Designing a minibinder against SarZ

The target is the HTH-type transcriptional regulator SarZ from Peptostreptococcus.

Target sequence: MINSLGRLISILYRKGNIYKNMILEDFNITASEQPFLSSLFNEDGVSQEYLSSKLLLDKASTTRSLQSLIDKGYIKKKRDDNDKRINRIFLTEKSKSIEKEIKARLENWNDILTSDLNESEKEMAYLILNKMVNNLNSCKKR

Starting binder sequence: MTPAEARAEQQALKGDYREDRREIRRRIKDPEYRRRALKQLDRDIGAEWRALSDFLEEHAGEEDQ

Predicted structure:
């Protein structure tokens, strides 16, 4: 149908959240919290502002998800030594101990999404989706 | 997108909601975790519904003319 990209994106988002909530249930990690942990697994010790910007989430949503993860023992927040206005976010040993399992379970979701795609198609999907994301970022600022 | 398409998407969204609710109830076993997942779904569906409703309000004059 005409201009159904938005609906397809919404379906993928909602189905992905359901799947993520299901596969992370035993860790008590929600689909909304998972992107923060995944980002920190790749880049520990970053600022709260960096996470909010990278994940394209507002400050209130970022604060709620980070506080929830703090309460669950997965991350710690520390004020930056050089700039007291900056909070830096660090993984705990609890989160590090489950990193491999979480990554494996999340990879299963990617396998589901791409099951009928060949390697070239997978690369194209990544490229196209990133271009769309970048178009939204240009509306914010350079 | 046209107003007719937006209305069609709202109807599809109702079906999506029913199916997604059933899937969460069937597949998430822990009651507290399931309640949180259902609450997340309600929030996401509501936001999408509101965006479509806002579009329809903005373009209501175009259909009447």
């Amino acid at each position: 149908m005409i201009n159904s990209l938005g609906r397809l994106i919404s379906i993928l988002y909602r189905k992905g959240n359901i799947y993520k909530n299901m596969i992370l249930e035993d860790f008590n990690i929600t689909a909304s919290e998972q992107p923060f942990l995944s980002s920190l697994f790749n880049e520990d010790g970053v600022s709260q502002e960096y996470l909010s910007s990278k994940l394209l989430l507002d400050k209130a949503s970022t604060t709620r998800s980070l506080q929830s993860l703090i309460d669950k023992g997965y991350i710690k927040k520390k004020r930056d030594d050089n700039d007291k206005r900056i909070n830096r976010i660090f993984l705990t040993e609890k989160s590090k101990s489950i990193e491999k399992e979480i990554k494996a379970r999340l990879e299963n979701w990617n396998d589901i999404l791409t099951s009928d795609l060949n390697e070239s198609e997978k690369e194209m999907a990544y490229l196209i989706l990133n271009k769309m994301v970048n178009n939204l970022n240009s509306c914010k600022k350079r | 997108m046209t107003p007719a398409e937006a209305r069609a998407e709202q109807q599809a969204l109702k079906g999506d909601y029913r199916e997604d609710r059933r899937e969460i109830r069937r597949r998430i076993k822990d009651p507290e975790y399931r309640r949180r997942a259902l609450k997340q779904l309600d929030r996401d569906i509501g936001a999408e519904w509101r965006a479509l409703s806002d579009f329809l309000e903005e373009h209501a004059g175009e259909e009447d003319q």

All structures and effects on binding here are computed predictions, presumably reasonable guesses but not measurements.

Can the D44->F variant out-bind the starting design? No, it is predicted to fall short. D44, in the binder's second helix, only grazes the target's Y13, R14 and N17. With phenylalanine there, the binder cannot be placed reliably on the target, perhaps because the ring is too bulky for this largely polar patch.

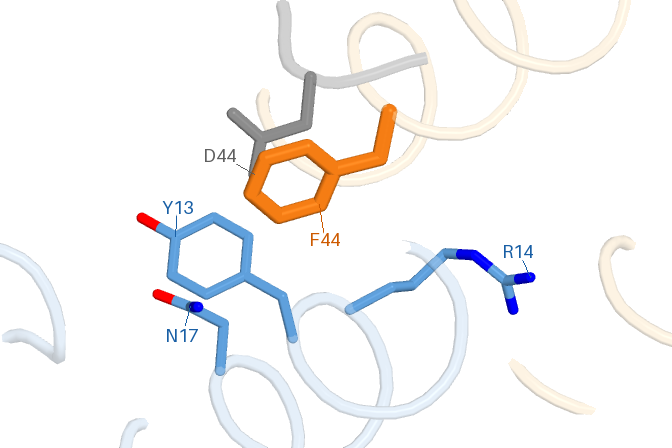
D44->F near the target's Y13, R14 and N17, with the old side chain gray, the new one orange and target residues blue. Only one of the repeated predictions is pictured each time, with dashes for its possible hydrogen bonds; the description keeps to bonds found in a majority of the models.

What is the predicted effect of D16->Y on binding? Negative. D16, in the binder's first helix, forms salt bridges with the target's R7 and R14. Tyrosine has no negative charge to offer these arginines, which may be why no convincing complex emerges.

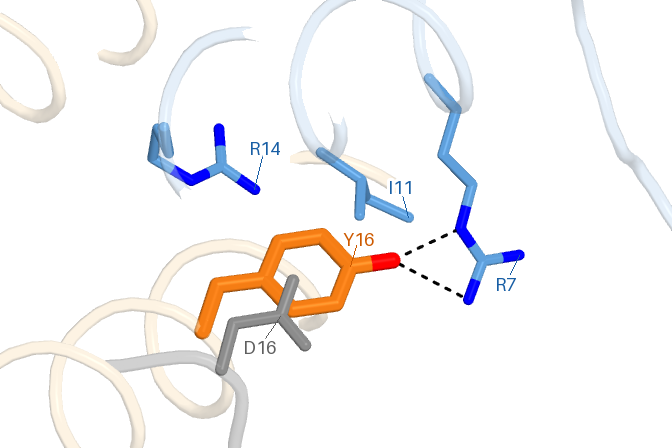
D16->Y with the target's R7, I11 and R14.

Could I28->V cost the binder some of its grip? No, the modelled grip stays about as before. I28, in the loop between the binder's helices, rests against the target's N21, while the shorter valine only brushes the target's E25. That packing seems dispensable here, but nothing is won, and isoleucine stays.

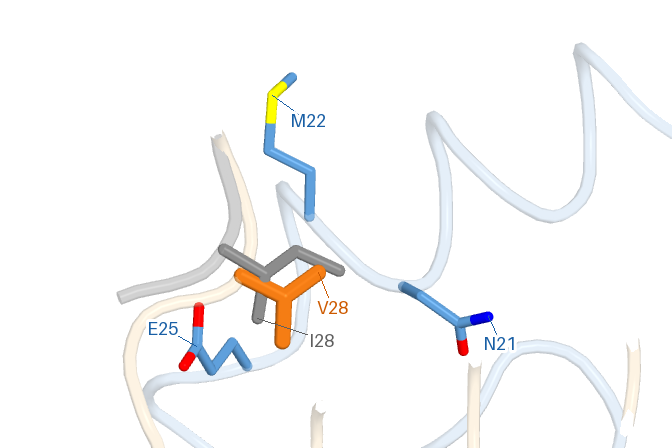
I28->V with the target's N21, M22 and E25.

Should the I24->W variant be considered a downgrade? Yes, it is predicted to be a large one. I24, in the binder's first helix, makes a hydrophobic contact with the target's I18. The variant has no dependable binding position, suggesting that tryptophan's double ring cannot fit where isoleucine does.

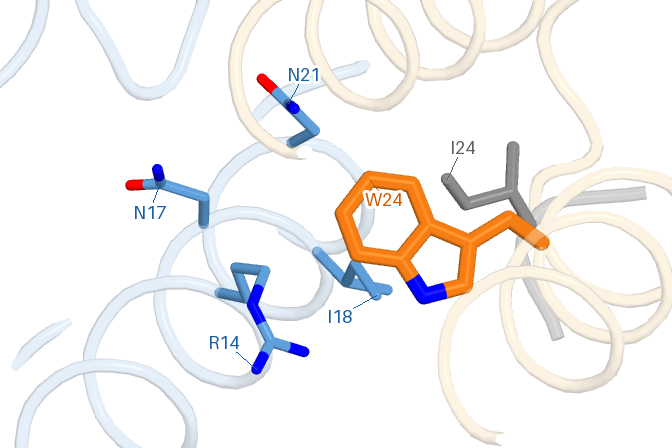
I24->W laid onto the earlier design's pose, with the target's R14, N17, I18 and N21.

Can the A12->Q variant out-bind the starting design? No, the prediction is a tie. A12, in the binder's first helix, hardly reaches the target's R7, whereas glutamine lies against it and forms a hydrogen bond. An exposed hydrogen bond may gain little over bonds to water, and the substitution is not kept.

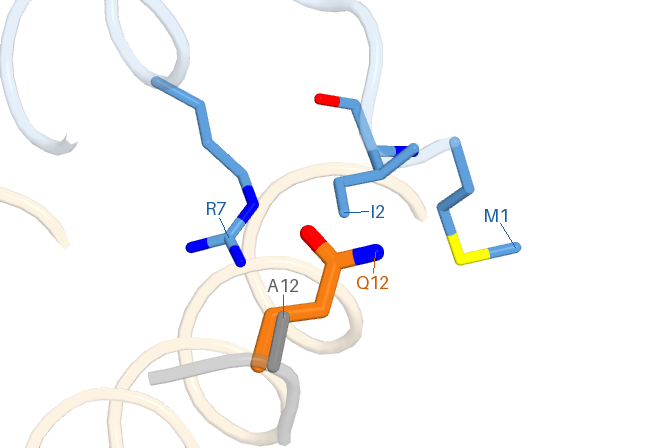
A12->Q with the target's M1, I2 and R7.

What is the computed effect of R27->K on binding? Positive. Both side chains lean from the binder's first helix onto the target's M22. Elsewhere, the binder's Y33 gains contact with the target's T30, and the binder's D30 no longer presses against the like-charged E25 of the target. Similar shifts accompany both earlier ties, so the contacts do not clearly explain the gain. This variant becomes the best design so far.

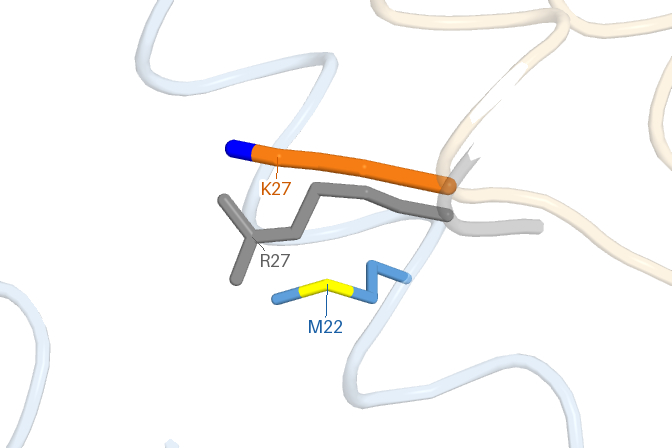
R27->K beside the target's M22.

Could K29->P weaken the binder's hold on the target? Yes, the predicted hold loosens. K29, in the binder's loop, hydrogen-bonds through its backbone to the target's E25. Proline lacks a backbone NH and restricts how a loop can bend, and either could explain why this variant's placement is uncertain.

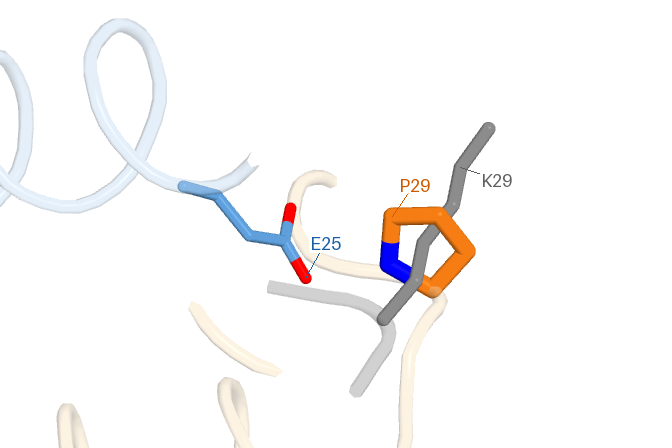
K29->P beside the target's E25.

Is the E9->K variant a downgrade from the best design so far? Yes, a downgrade is expected. E9, in the binder's first helix, hydrogen-bonds to the target's S4 and lies against its R7. Lysine would bring a positive charge next to that arginine, a plausible reason why no trustworthy arrangement of the two proteins is found.

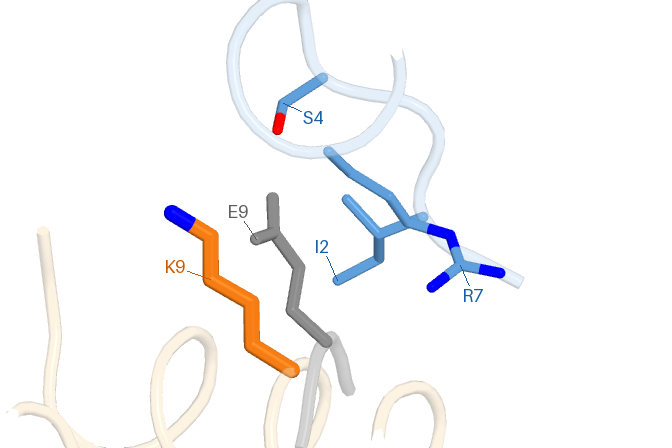
E9->K with the target's I2, S4 and R7.

Can the Y33->V variant out-bind the best design so far? Yes, in the prediction it can. Y33, in the binder's second helix, hydrogen-bonds to the target's backbone at N21 and I29 and touches its N21, E25, N28, I29 and T30. Valine retains only the packing against N21 and E25. Lost contacts do not explain a gain, though a compact side chain may let the helix settle more easily. V33 is carried forward with K27.

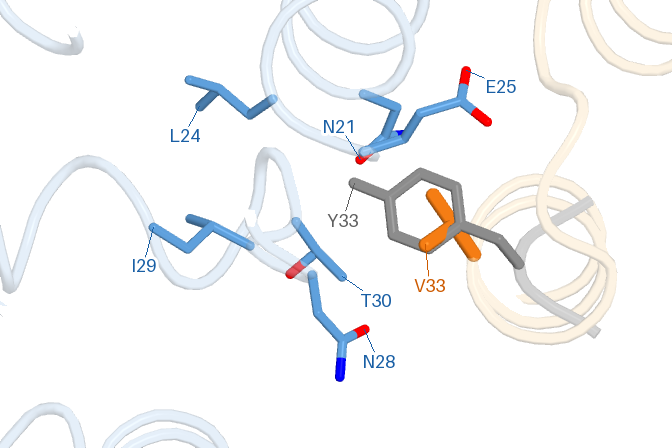
Y33->V with the target's N21, L24, E25, N28, I29 and T30.

What is the modelled effect of D30->N on binding? Positive. D30, in the binder's loop, has a backbone hydrogen bond to the target's E25. Asparagine keeps it, nestles against E25, and adds hydrogen bonds to that residue's backbone and to the target's N28. An amide can donate hydrogen bonds and carries no charge, so it probably suits this acidic neighbor better. N30 joins the best design so far.

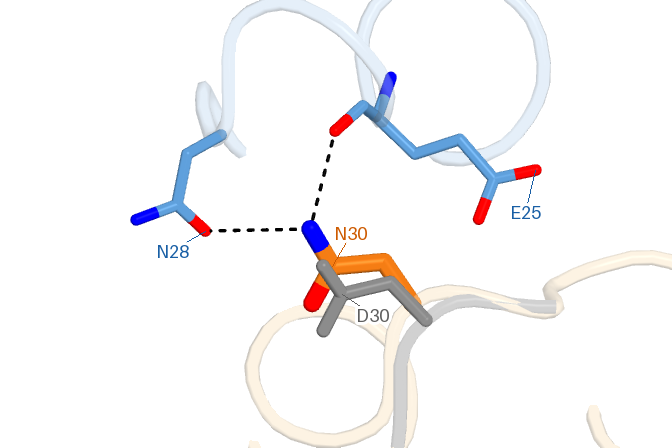
D30->N with the target's E25 and N28.

Could I28->M cost the binder some of its grip? Yes, the computed grip loosens sharply. The binder's I28 now sits against the target's N21 and M22. Methionine meets the target's I18 and N21 instead, and the binder's N30 loses its hydrogen bond to the target's E25 backbone. Since valine is tolerated in the starting design, the loop may need a compact, branched residue here.

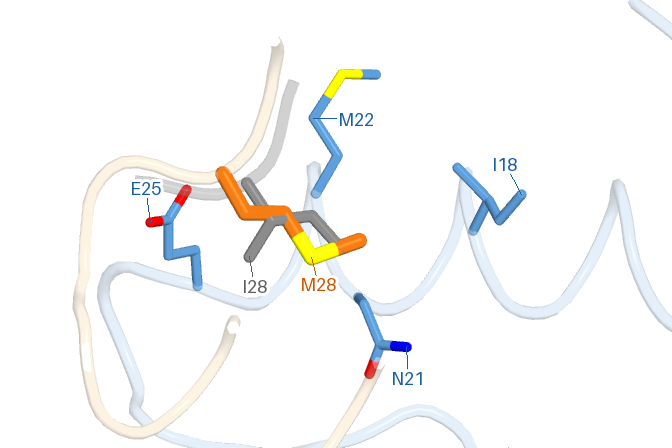
I28->M with the target's I18, N21, M22 and E25.

Should the S53->T variant count as a downgrade? No, it is predicted to be essentially a lateral move. Neither serine nor threonine makes lasting contact with the target from this spot in the binder's second helix, so the extra methyl group presumably matters little. Serine stays.

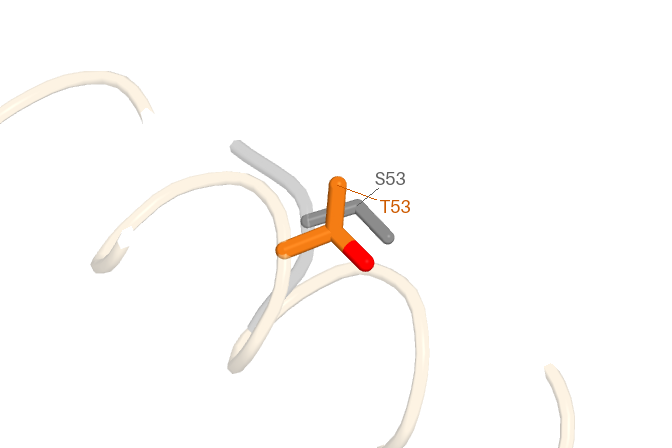
S53->T, with no target residue close enough to be drawn.

Can the D16->P variant out-bind the best design so far? No, its predicted binding falls far short. Proline gives up the salt bridges to the target's R7 and R14 and only skims R14. The binder also loses I45's packing and E48's salt bridge with that arginine, and E9's hydrogen bond to the target's S4. Proline may distort the first helix as well as removing the charge.

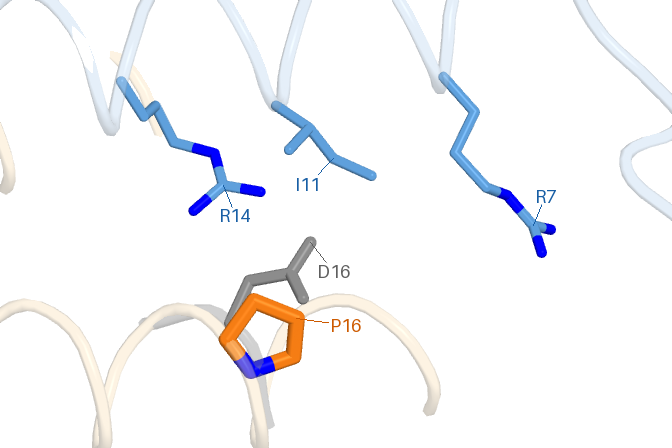
D16->P with the target's R7, I11 and R14.

What effect is D44->S expected to have on binding? Negative. The binder's D44 now rests on the target's Y13, while serine touches its R14 instead. The binder's A37 and Q40 gain contact with the target's N21 and N17, respectively, but the binder's R36 loses its hydrogen bond to the target's S68. With both a larger and a smaller replacement faring worse, aspartate may help position the second helix.

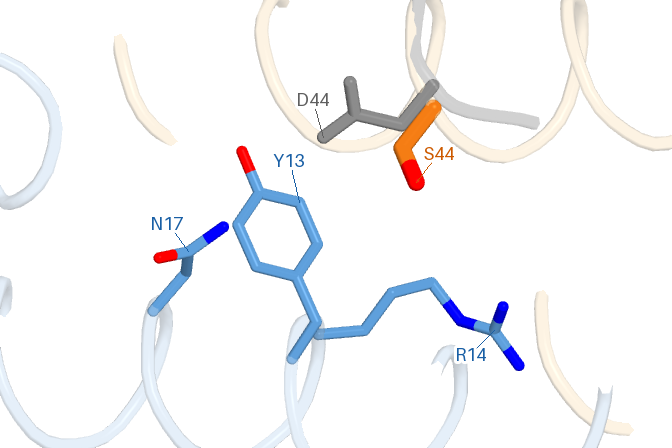
D44->S with the target's Y13, R14 and N17.

Could D16->L loosen the binder's grip? Yes, the modelled grip is much weaker. Leucine scarcely reaches the target's R14 and cannot replace aspartate's salt bridges. The binder's E9 trades its hydrogen bond with the target's S4 for a salt bridge with the target's R7, evidently without compensating. Leucine suits helices, so lost charge is the likeliest cause common to all the replacements at this position.

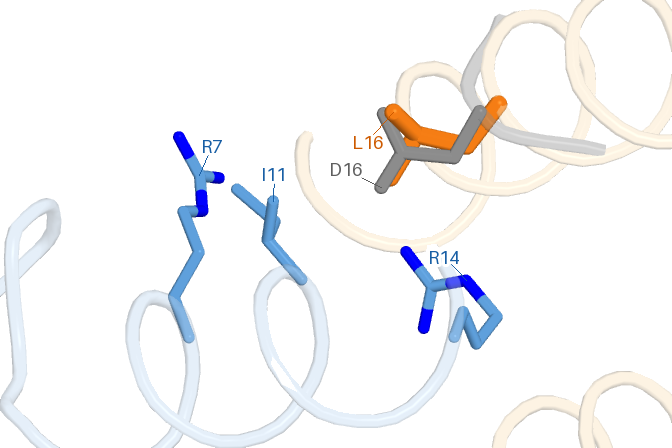
D16->L with the target's R7, I11 and R14.

Is the R43->L variant a step down from the best design so far? No, the prediction is a step sideways. R43, in the binder's second helix, lies near the target's R64, which is also positive. Leucine removes that pairing but finds no stable contact of its own. Water may already screen the repulsion, and arginine stays.

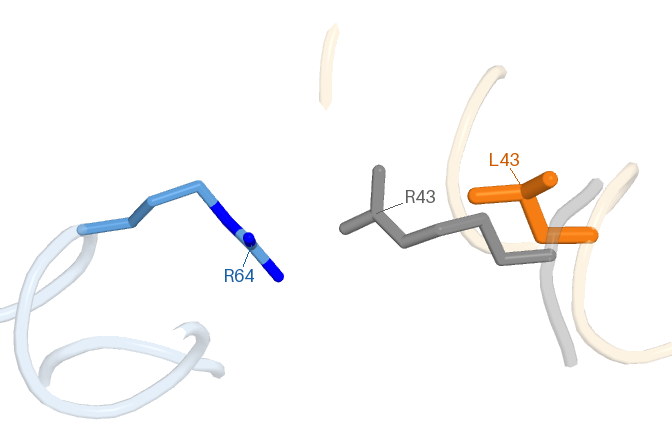
R43->L near the target's R64.

Can the K27->L variant out-bind the best design so far? No, they tie in predicted binding. Leucine lies against the target's M22 as lysine does, although the binder's E23 loses contact with the target's I18. Lysine's hydrocarbon stem may therefore matter more here than its charge. K27 is retained.

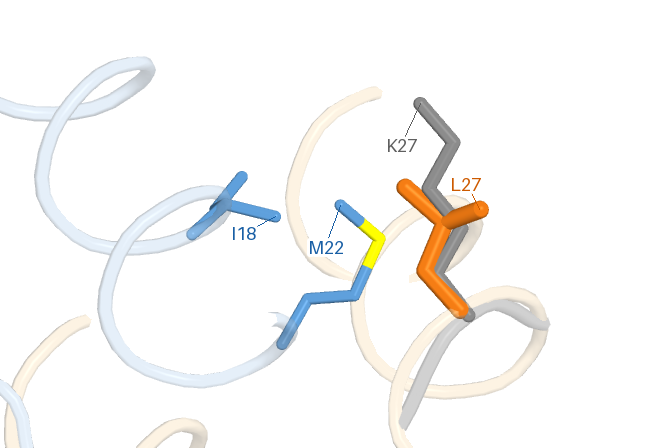
K27->L with the target's I18 and M22.

The best design overall carries R27->K/D30->N/Y33->V. It is predicted to bind far better than the starting design, with a confidently modelled interface.

Final binder sequence: MTPAEARAEQQALKGDYREDRREIRRKIKNPEVRRRALKQLDRDIGAEWRALSDFLEEHAGEEDQ

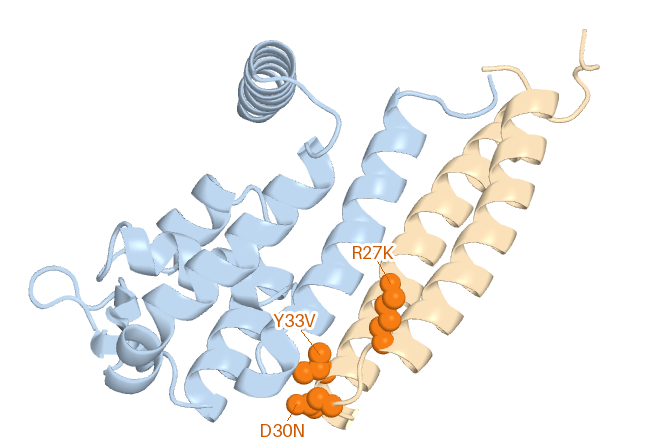
The whole final complex, with the target pale blue, the binder pale orange and the side chains of R27->K/D30->N/Y33->V as orange spheres.

The predictions favor a binder that meets the target's basic R7, R14 and K15 with acidic side chains. The binder's D16 has the strongest support, while its D20, E23 and E48 form further salt bridges that no variant tests directly. The predictions also favor keeping the binder's E9 by the target's S4, D44 by the target's Y13, and a moderately sized hydrophobic residue, I24, against the target's I18.

Around the target's N21, M22, E25 and N28, the favored binder has lysine or leucine at 27, isoleucine or perhaps valine at 28, a backbone free to hydrogen-bond at 29, asparagine at 30 and a compact valine at 33. The choices to avoid in the binder, by these predictions, are an uncharged residue at 16, lysine at 9, bulky rings at 24 or 44, serine at 44, methionine at 28 and proline at 29.